# Editing a nanobody against a Clostridium DUF6483 family protein

Target, a DUF6483 family protein from Clostridium (possibly one domain of it): MLKSNNDSKVKININSNGNDAFKILFTKLVFYKDYNKAEDMLFKELEENKSEEIYDIGLEFYESLKKIDEEELLKSDFSLEEVLRGIEDLKRIMNSEI

Starting nanobody, numbered sequentially along the chain: EVQLVESGGGLVEAGGSLRLSCVASGLTSDIASMAWFRQVPGQEREFVSHIRWYVGKEYYADSVKGRFTISRDNAKNAMYLQMNELKPDDTAVYYCAATTSSKSGLRYPSDFDFWGQGTQVTVSS

Predicted structure:
Amino acid sequence: MLKSNNDSKVKININSNGNDAFKILFTKLVFYKDYNKAEDMLFKELEENKSEEIYDIGLEFYESLKKIDEEELLKSDFSLEEVLRGIEDLKRIMNSEI
Amino acid sequence: EVQLVESGGGLVEAGGSLRLSCVASGLTSDIASMAWFRQVPGQEREFVSHIRWYVGKEYYADSVKGRFTISRDNAKNAMYLQMNELKPDDTAVYYCAATTSSKSGLRYPSDFDFWGQGTQVTVSS
């Protein structure tokens, strides 16, 4: 269970479903700007348990990063090039099991 | 413990190709990246390439871009290095390495926690 003391944080619905644990952990990593670890967790999850919901979360993650200034992305060891590569990689992994 | 075992090294003529393999075993579930380094006697280990294990992003040293290709097979816990257009300067012991750290800028031996024994690649002119 993710516990956060920041009032502005996205609230995570802890009702039981197949992806709740992933959403909690992923949201925490993104909040703390650990984008590489968030990306690794995303692709590990998709490799182990492909889900359209997780794919949609991944797309939303990358689309939100496109809006961040590249200097800010670089401070988090990320880049616009990596965002664009991530989107293409995400599409590739989801298309491998049609 | 994670154990890494390289194979595929050998003697090849300049312009030829080799494919190196690295198989990981043990507590491998937390590996985030794997890499190839190479070492010439009397020098420090030199970064060659690394791959983010789950996302599959590939990173290369400038000296090997376009000639070497890193890849992985997660089902076999294996990483590969396809080496084409080999040059005498590519002669070295090649090491497989792994880390649990999720970073894109991995390029130093100190970034990696686990190491294989090395496999010799010799490129004759």

All structures and binding effects here are predicted by computer, not measured in a laboratory.

## Y54G

Q: What happens when the binder's Y54, in CDR2, becomes glycine?

A: Predicted affinity is far lower. The tyrosine lies against target F43 and K44, and with glycine the model cannot place the binder reliably. The ring probably provides a nonpolar anchor. The starting design remains the baseline.

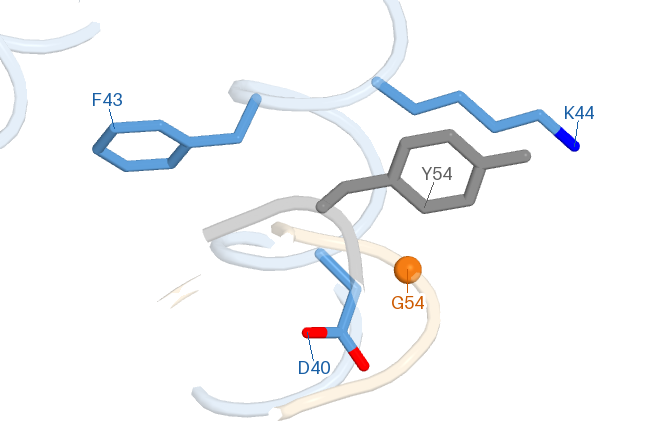
Y54G beside target D40, F43 and K44, with the old side chain gray, the new one orange and target residues blue. These views use one predicted model apiece and draw its polar contacts as dashes; the text counts only contacts that most of the models share.

## Y54W

Q: How does tryptophan fare at the same position?

A: The predicted effect is positive. W54 keeps the contacts with target F43 and K44 and also reaches E47, while binder Y59 gains a hydrogen bond to target E82. The larger ring system likely covers more of the helix surface. Y54W enters the baseline.

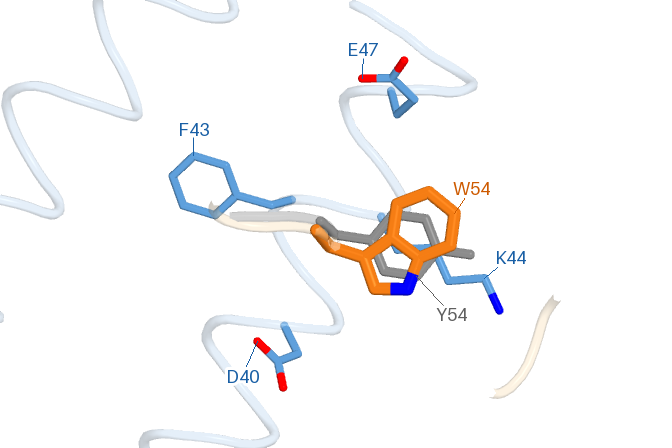
Y54W with target D40, F43, K44 and E47.

## A32K

Q: What does lysine do in place of the binder's A32, in CDR1?

A: It is predicted to be harmful. Alanine only grazes target D40, whereas lysine presses against it without forming a salt bridge. The long side chain may crowd an aspartate already engaged by binder R52 and S102. A32 stays.

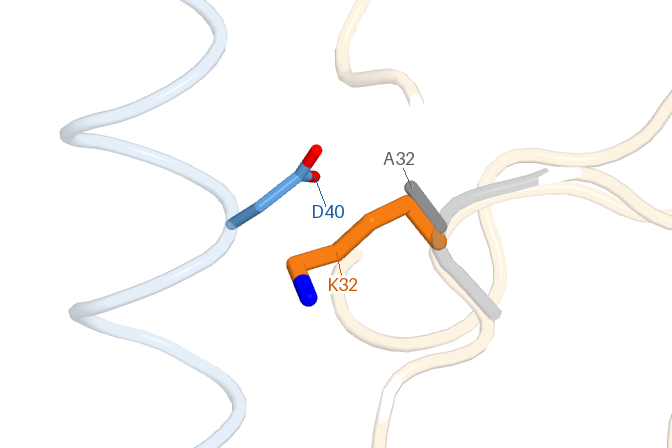
A32K next to target D40.

## S102A

Q: What follows from replacing the binder's S102, in CDR3, with alanine?

A: The variant is a poorer predicted binder. Alanine still rests on target N36 and K37, but it lacks the hydroxyl that hydrogen-bonds to D40. Binder W54 gains contact with D40, which apparently does not make up for that bond. S102 is kept.

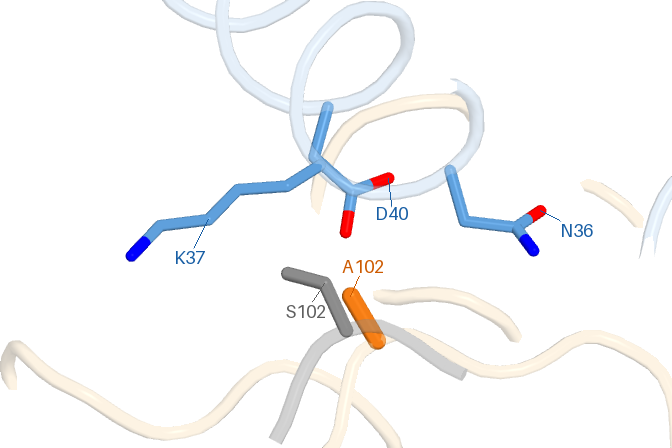
S102A with target N36, K37 and D40.

## V55G

Q: How does the design respond to glycine at binder V55, in CDR2?

A: Predicted affinity is about the same. Valine's packing against target E39 and F43 gives way to a backbone hydrogen bond to E47. Binder R52 and framework R72 gain salt bridges to target E82 and E47, respectively, while R52 loses contacts with target N36 and binder S29 loses its bond to target K44. Gains and losses seem to cancel, and the baseline is unchanged.

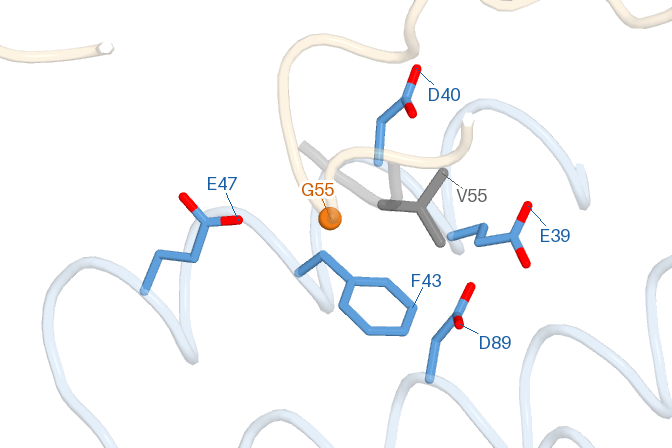
V55G with target E39, D40, F43, E47 and D89.

## W54S

Q: What is the effect of serine at the binder's W54?

A: By the model, this variant is much less likely to bind. Tryptophan spans target F43, K44 and E47, and with serine no dependable pose emerges. A small polar side chain presumably cannot replace that broad surface. W54 stays.

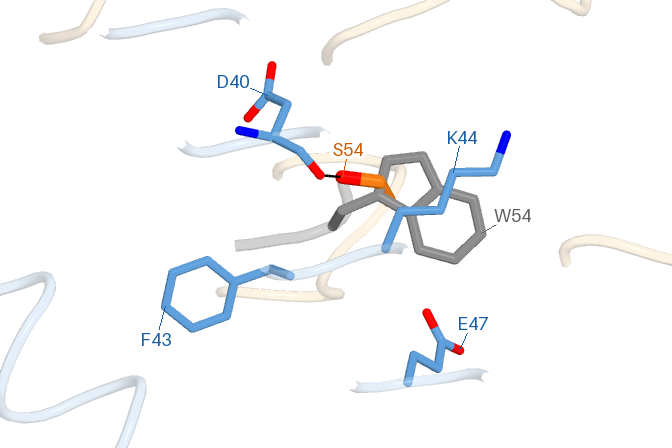
W54S with target D40, F43, K44 and E47.

## W54D

Q: And what of aspartate at binder position 54?

A: The predicted effect is strongly negative, and again the binder has no reliable pose. Aspartate removes the ring that covers target F43, K44 and E47, and may be repelled by nearby acidic residues. Since glycine and serine also lose the pose, the missing ring could be explanation enough. The baseline keeps W54.

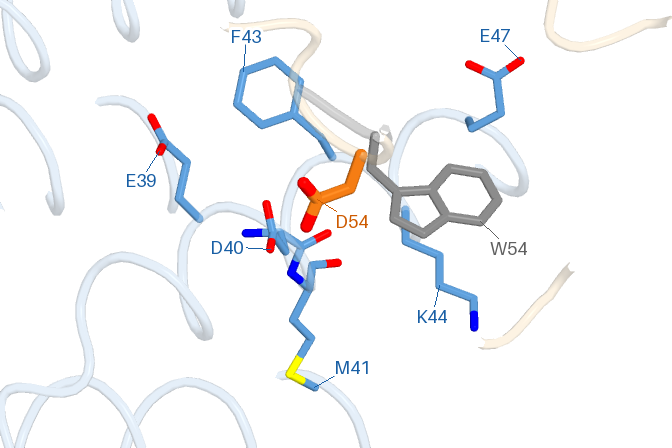
W54D laid onto the earlier design's pose, with target E39, D40, M41, F43, K44 and E47.

## S29D

Q: What changes when the binder's S29, in CDR1, becomes aspartate?

A: The edit is predicted to be harmless but brings no gain. Both residues hydrogen-bond to target K44 through their backbone, which likely explains why the side chain matters little. The new charge forms no salt bridge with that lysine, and S29 is retained.

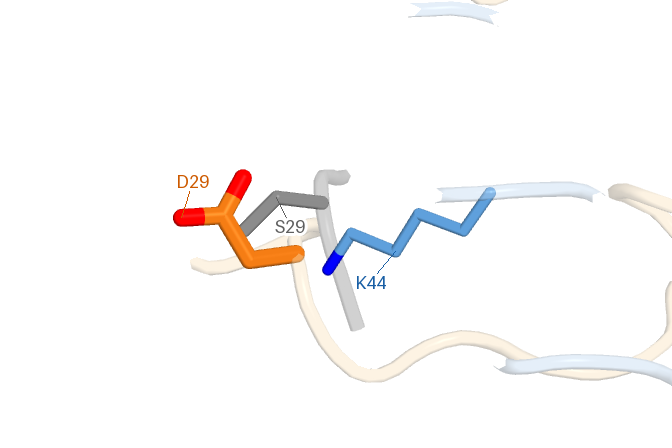
S29D next to target K44.

## K103Y

Q: How does tyrosine perform at the binder's K103, in CDR3?

A: Predicted affinity is lower. Lysine brushes target N36 and D77, while tyrosine brushes only D77, and neighboring binder S104 loses its hydrogen bond to the D77 backbone. The ring may disturb the loop, or the positive charge may have suited this acidic area. K103 stays.

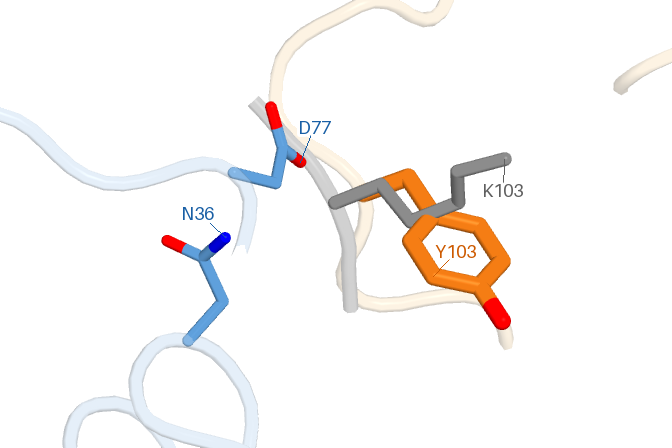
K103Y with target N36 and D77.

## V55G and S104N

Q: What results from pairing binder V55G with S104N, in CDR3?

A: The predicted effect is neutral. Like serine, N104 bonds with target D77 through backbone atoms. It gives up another hydrogen bond to D77 but adds bonds to N36 and E82. G55 again trades packing on target E39 and F43 for a backbone bond to E47, and binder R72 bridges to that glutamate. Binder R52 loses packing on target N36, and binder K57 loses its bond to the target's E82 backbone. Neither edit is adopted here.

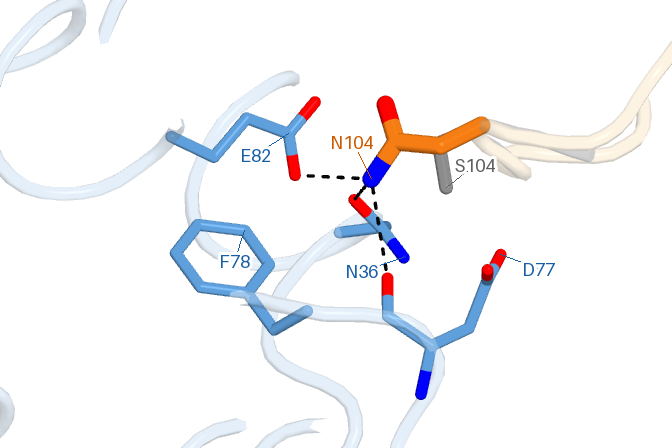
S104N with target N36, D77, F78 and E82.

## S104N

Q: What does S104N do in the binder on its own?

A: It is predicted to be helpful. Longer than serine and able to both donate and accept hydrogen bonds, asparagine links target N36 and E82 while keeping the backbone-mediated bonds with D77. Binder R52, W54 and R72 gain contacts with target E82, D40 and E47, respectively, although binder K57 lets go of target E39 and E82.

Comparison with the previous variant suggests that V55G cancels this benefit. S104N joins Y54W in the baseline.

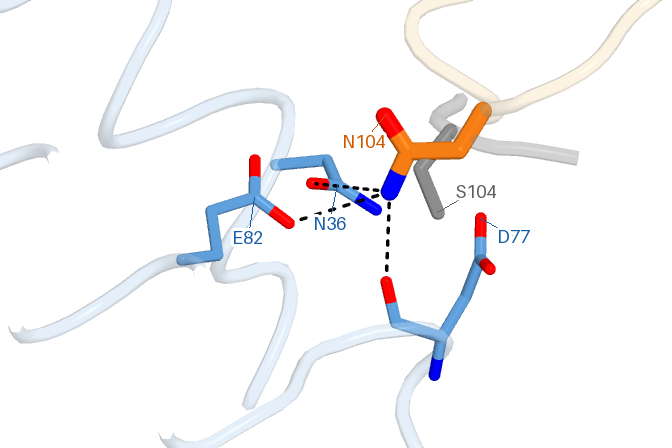
S104N with target N36, D77 and E82.

## A32K with N104 in place

Q: How does binder A32K fare on this baseline?

A: It makes a far poorer predicted binder. Lysine again leans on target D40, which alanine hardly reaches. Binder K57 recovers contacts with target E39 and E82, but the newly gained contacts of binder R52, W54 and R72 disappear. Extra bulk here seems to upset the surrounding arrangement, so A32 stays.

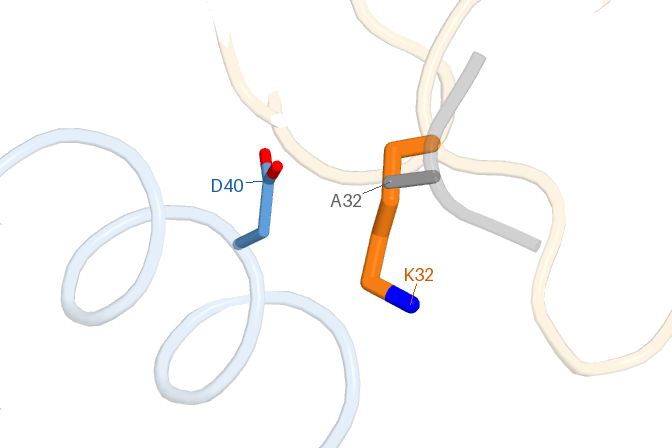
A32K beside target D40.

## W54Y and V55G

Q: What happens when binder W54Y is combined with V55G?

A: Predicted affinity is much lower. Tyrosine retains target F43 and K44 but not tryptophan's contacts with D40 and E47. G55 exchanges packing on target E39 for a backbone bond to E47. Binder K57 regains its bridge to target E39, but binder N74 loses target E47 and binder N104 loses its bond to target N36. Earlier comparisons suggest both edits contribute, in unknown shares. Neither is kept.

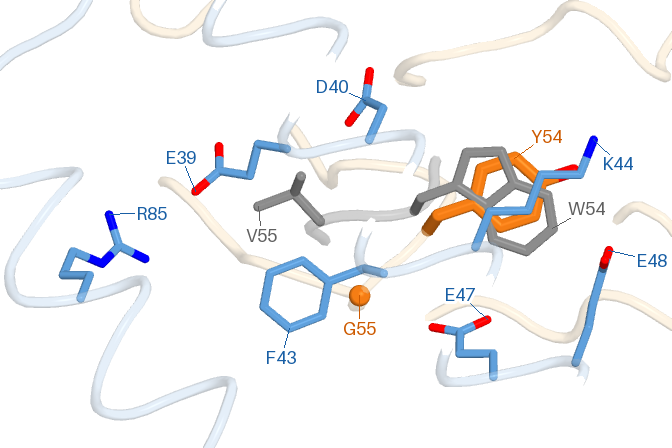
W54Y and V55G with target E39, D40, F43, K44, E47, E48 and R85.

## V55G and P109A

Q: How does binder V55G do alongside P109A, in CDR3?

A: The pair is predicted to be very harmful. G55 swaps target E39 for the E47 backbone-mediated bond as before, and binder R52 and N74 lose packing on target N36 and E47, respectively. Neither proline nor alanine at 109 touches the target consistently, so the contacts do not readily explain so large a drop. Proline may stiffen the loop, but P109A is not tested alone. The baseline stands.

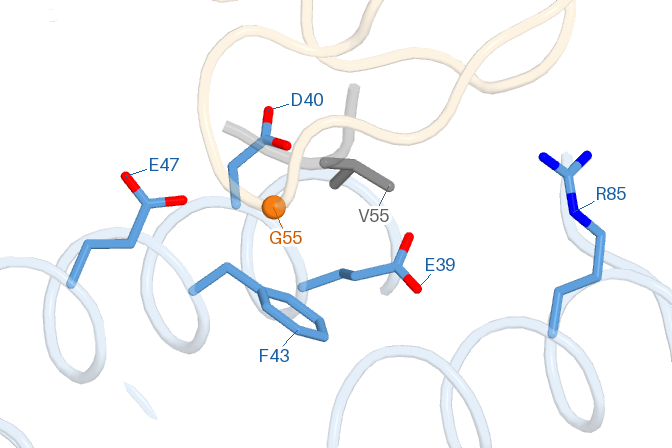
V55G with target E39, D40, F43, E47 and R85.

## V55A and K57R

Q: What comes of changing the binder's V55 to alanine and K57 to arginine, both in CDR2?

A: The variant is a better predicted binder. A55 preserves valine's contact with target E39. Where lysine merely rests on target R85, arginine forms salt bridges with E39, E82 and D89. Its broad guanidinium group plausibly suits this acidic cluster, despite the like charge of R85 nearby. Binder S29 loses its backbone bond to target K44. Neither edit is tested alone, so the gain belongs to the pair, and both enter the baseline.

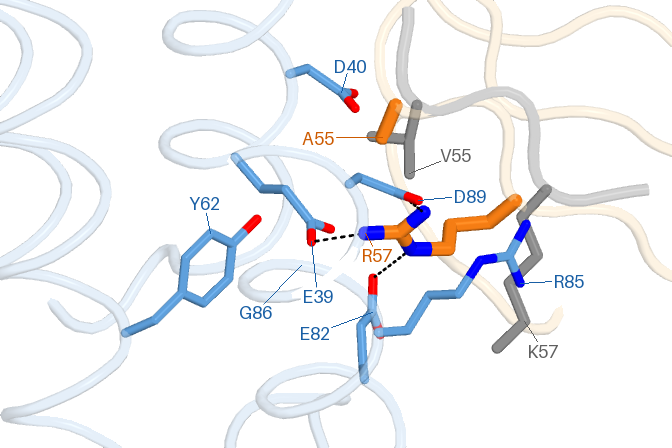
K57R and V55A with target E39, D40, Y62, E82, R85, G86 and D89.

## A32K with A55 and R57 in place

Q: What does binder A32K do in this setting?

A: The predicted effect is negative. Lysine turns alanine's faint contact with target D40 into close packing, and binder R52 loses contacts with target N36 and E82. Binder A55, E58 and Y59 gain contacts with target F43, R85 and E82, respectively, apparently without compensating. Crowding near D40 fits the results on every baseline tried. A32 is retained.

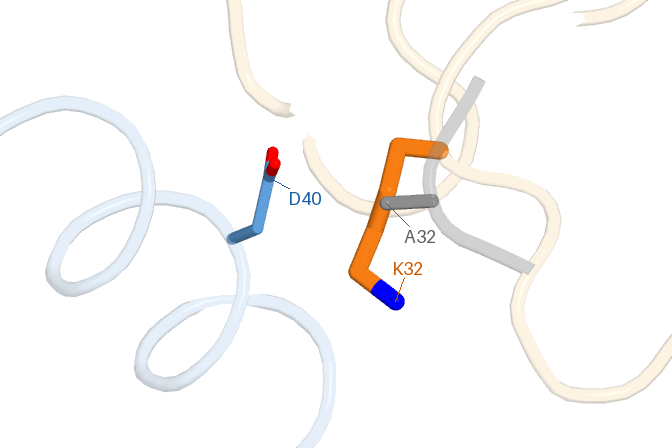
A32K and target D40.

## W54N

Q: How does asparagine fare at the binder's W54?

A: By the model, the variant is far less likely to bind. Asparagine touches target F43 and K44, whereas tryptophan on this baseline covers D40, K44 and E47. Binder Y59 gains contact with target E82, but binder R52 and A55 lose packing on target N36 and E39, respectively. The small amide probably offers too little surface, and W54 stays.

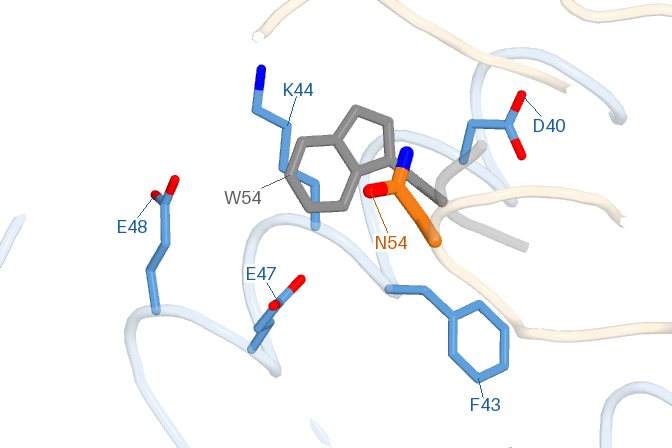
W54N with target D40, F43, K44, E47 and E48.

## The resulting design

The best design carries Y54W, V55A, K57R and S104N. It is a far better predicted binder than the starting nanobody, and its interface is modelled with confidence.

Its sequence: EVQLVESGGGLVEAGGSLRLSCVASGLTSDIASMAWFRQVPGQEREFVSHIRWWAGREYYADSVKGRFTISRDNAKNAMYLQMNELKPDDTAVYYCAATTSSKNGLRYPSDFDFWGQGTQVTVSS

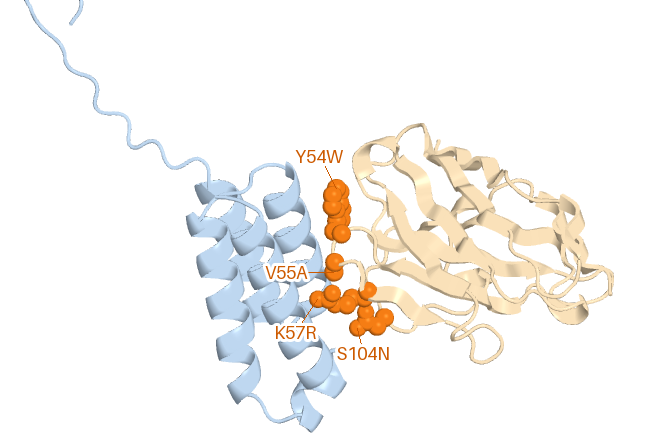
The whole final complex, with the target pale blue, the binder pale orange and the side chains that differ from the start as orange spheres.

## What this target wants from a binder

The predictions favor a large aromatic side chain at binder position 54, with tryptophan the best tried, lying over target D40, K44 and E47. Around it, they favor positive charges that reach the target's acidic residues. Binder R52 bridges to E39, D40 and E82, R57 to E39, E82 and D89, and framework R72 to E47. The support for R57 comes together with A55, while R52 and R72 are never edited.

In CDR3, the model prefers compact hydrogen-bonding side chains: serine at 102 for target D40, and asparagine at 104 for target N36, D77 and E82. It also favors alanine over lysine at binder position 32, showing that an opposite charge nearby is not enough.

The predictions argue against small or polar replacements at 54, alanine at 102 and tyrosine at 103. Glycine at 55 is neutral at best and unfavorable once N104 is present, so a small nonpolar side chain against target E39 is the safer choice.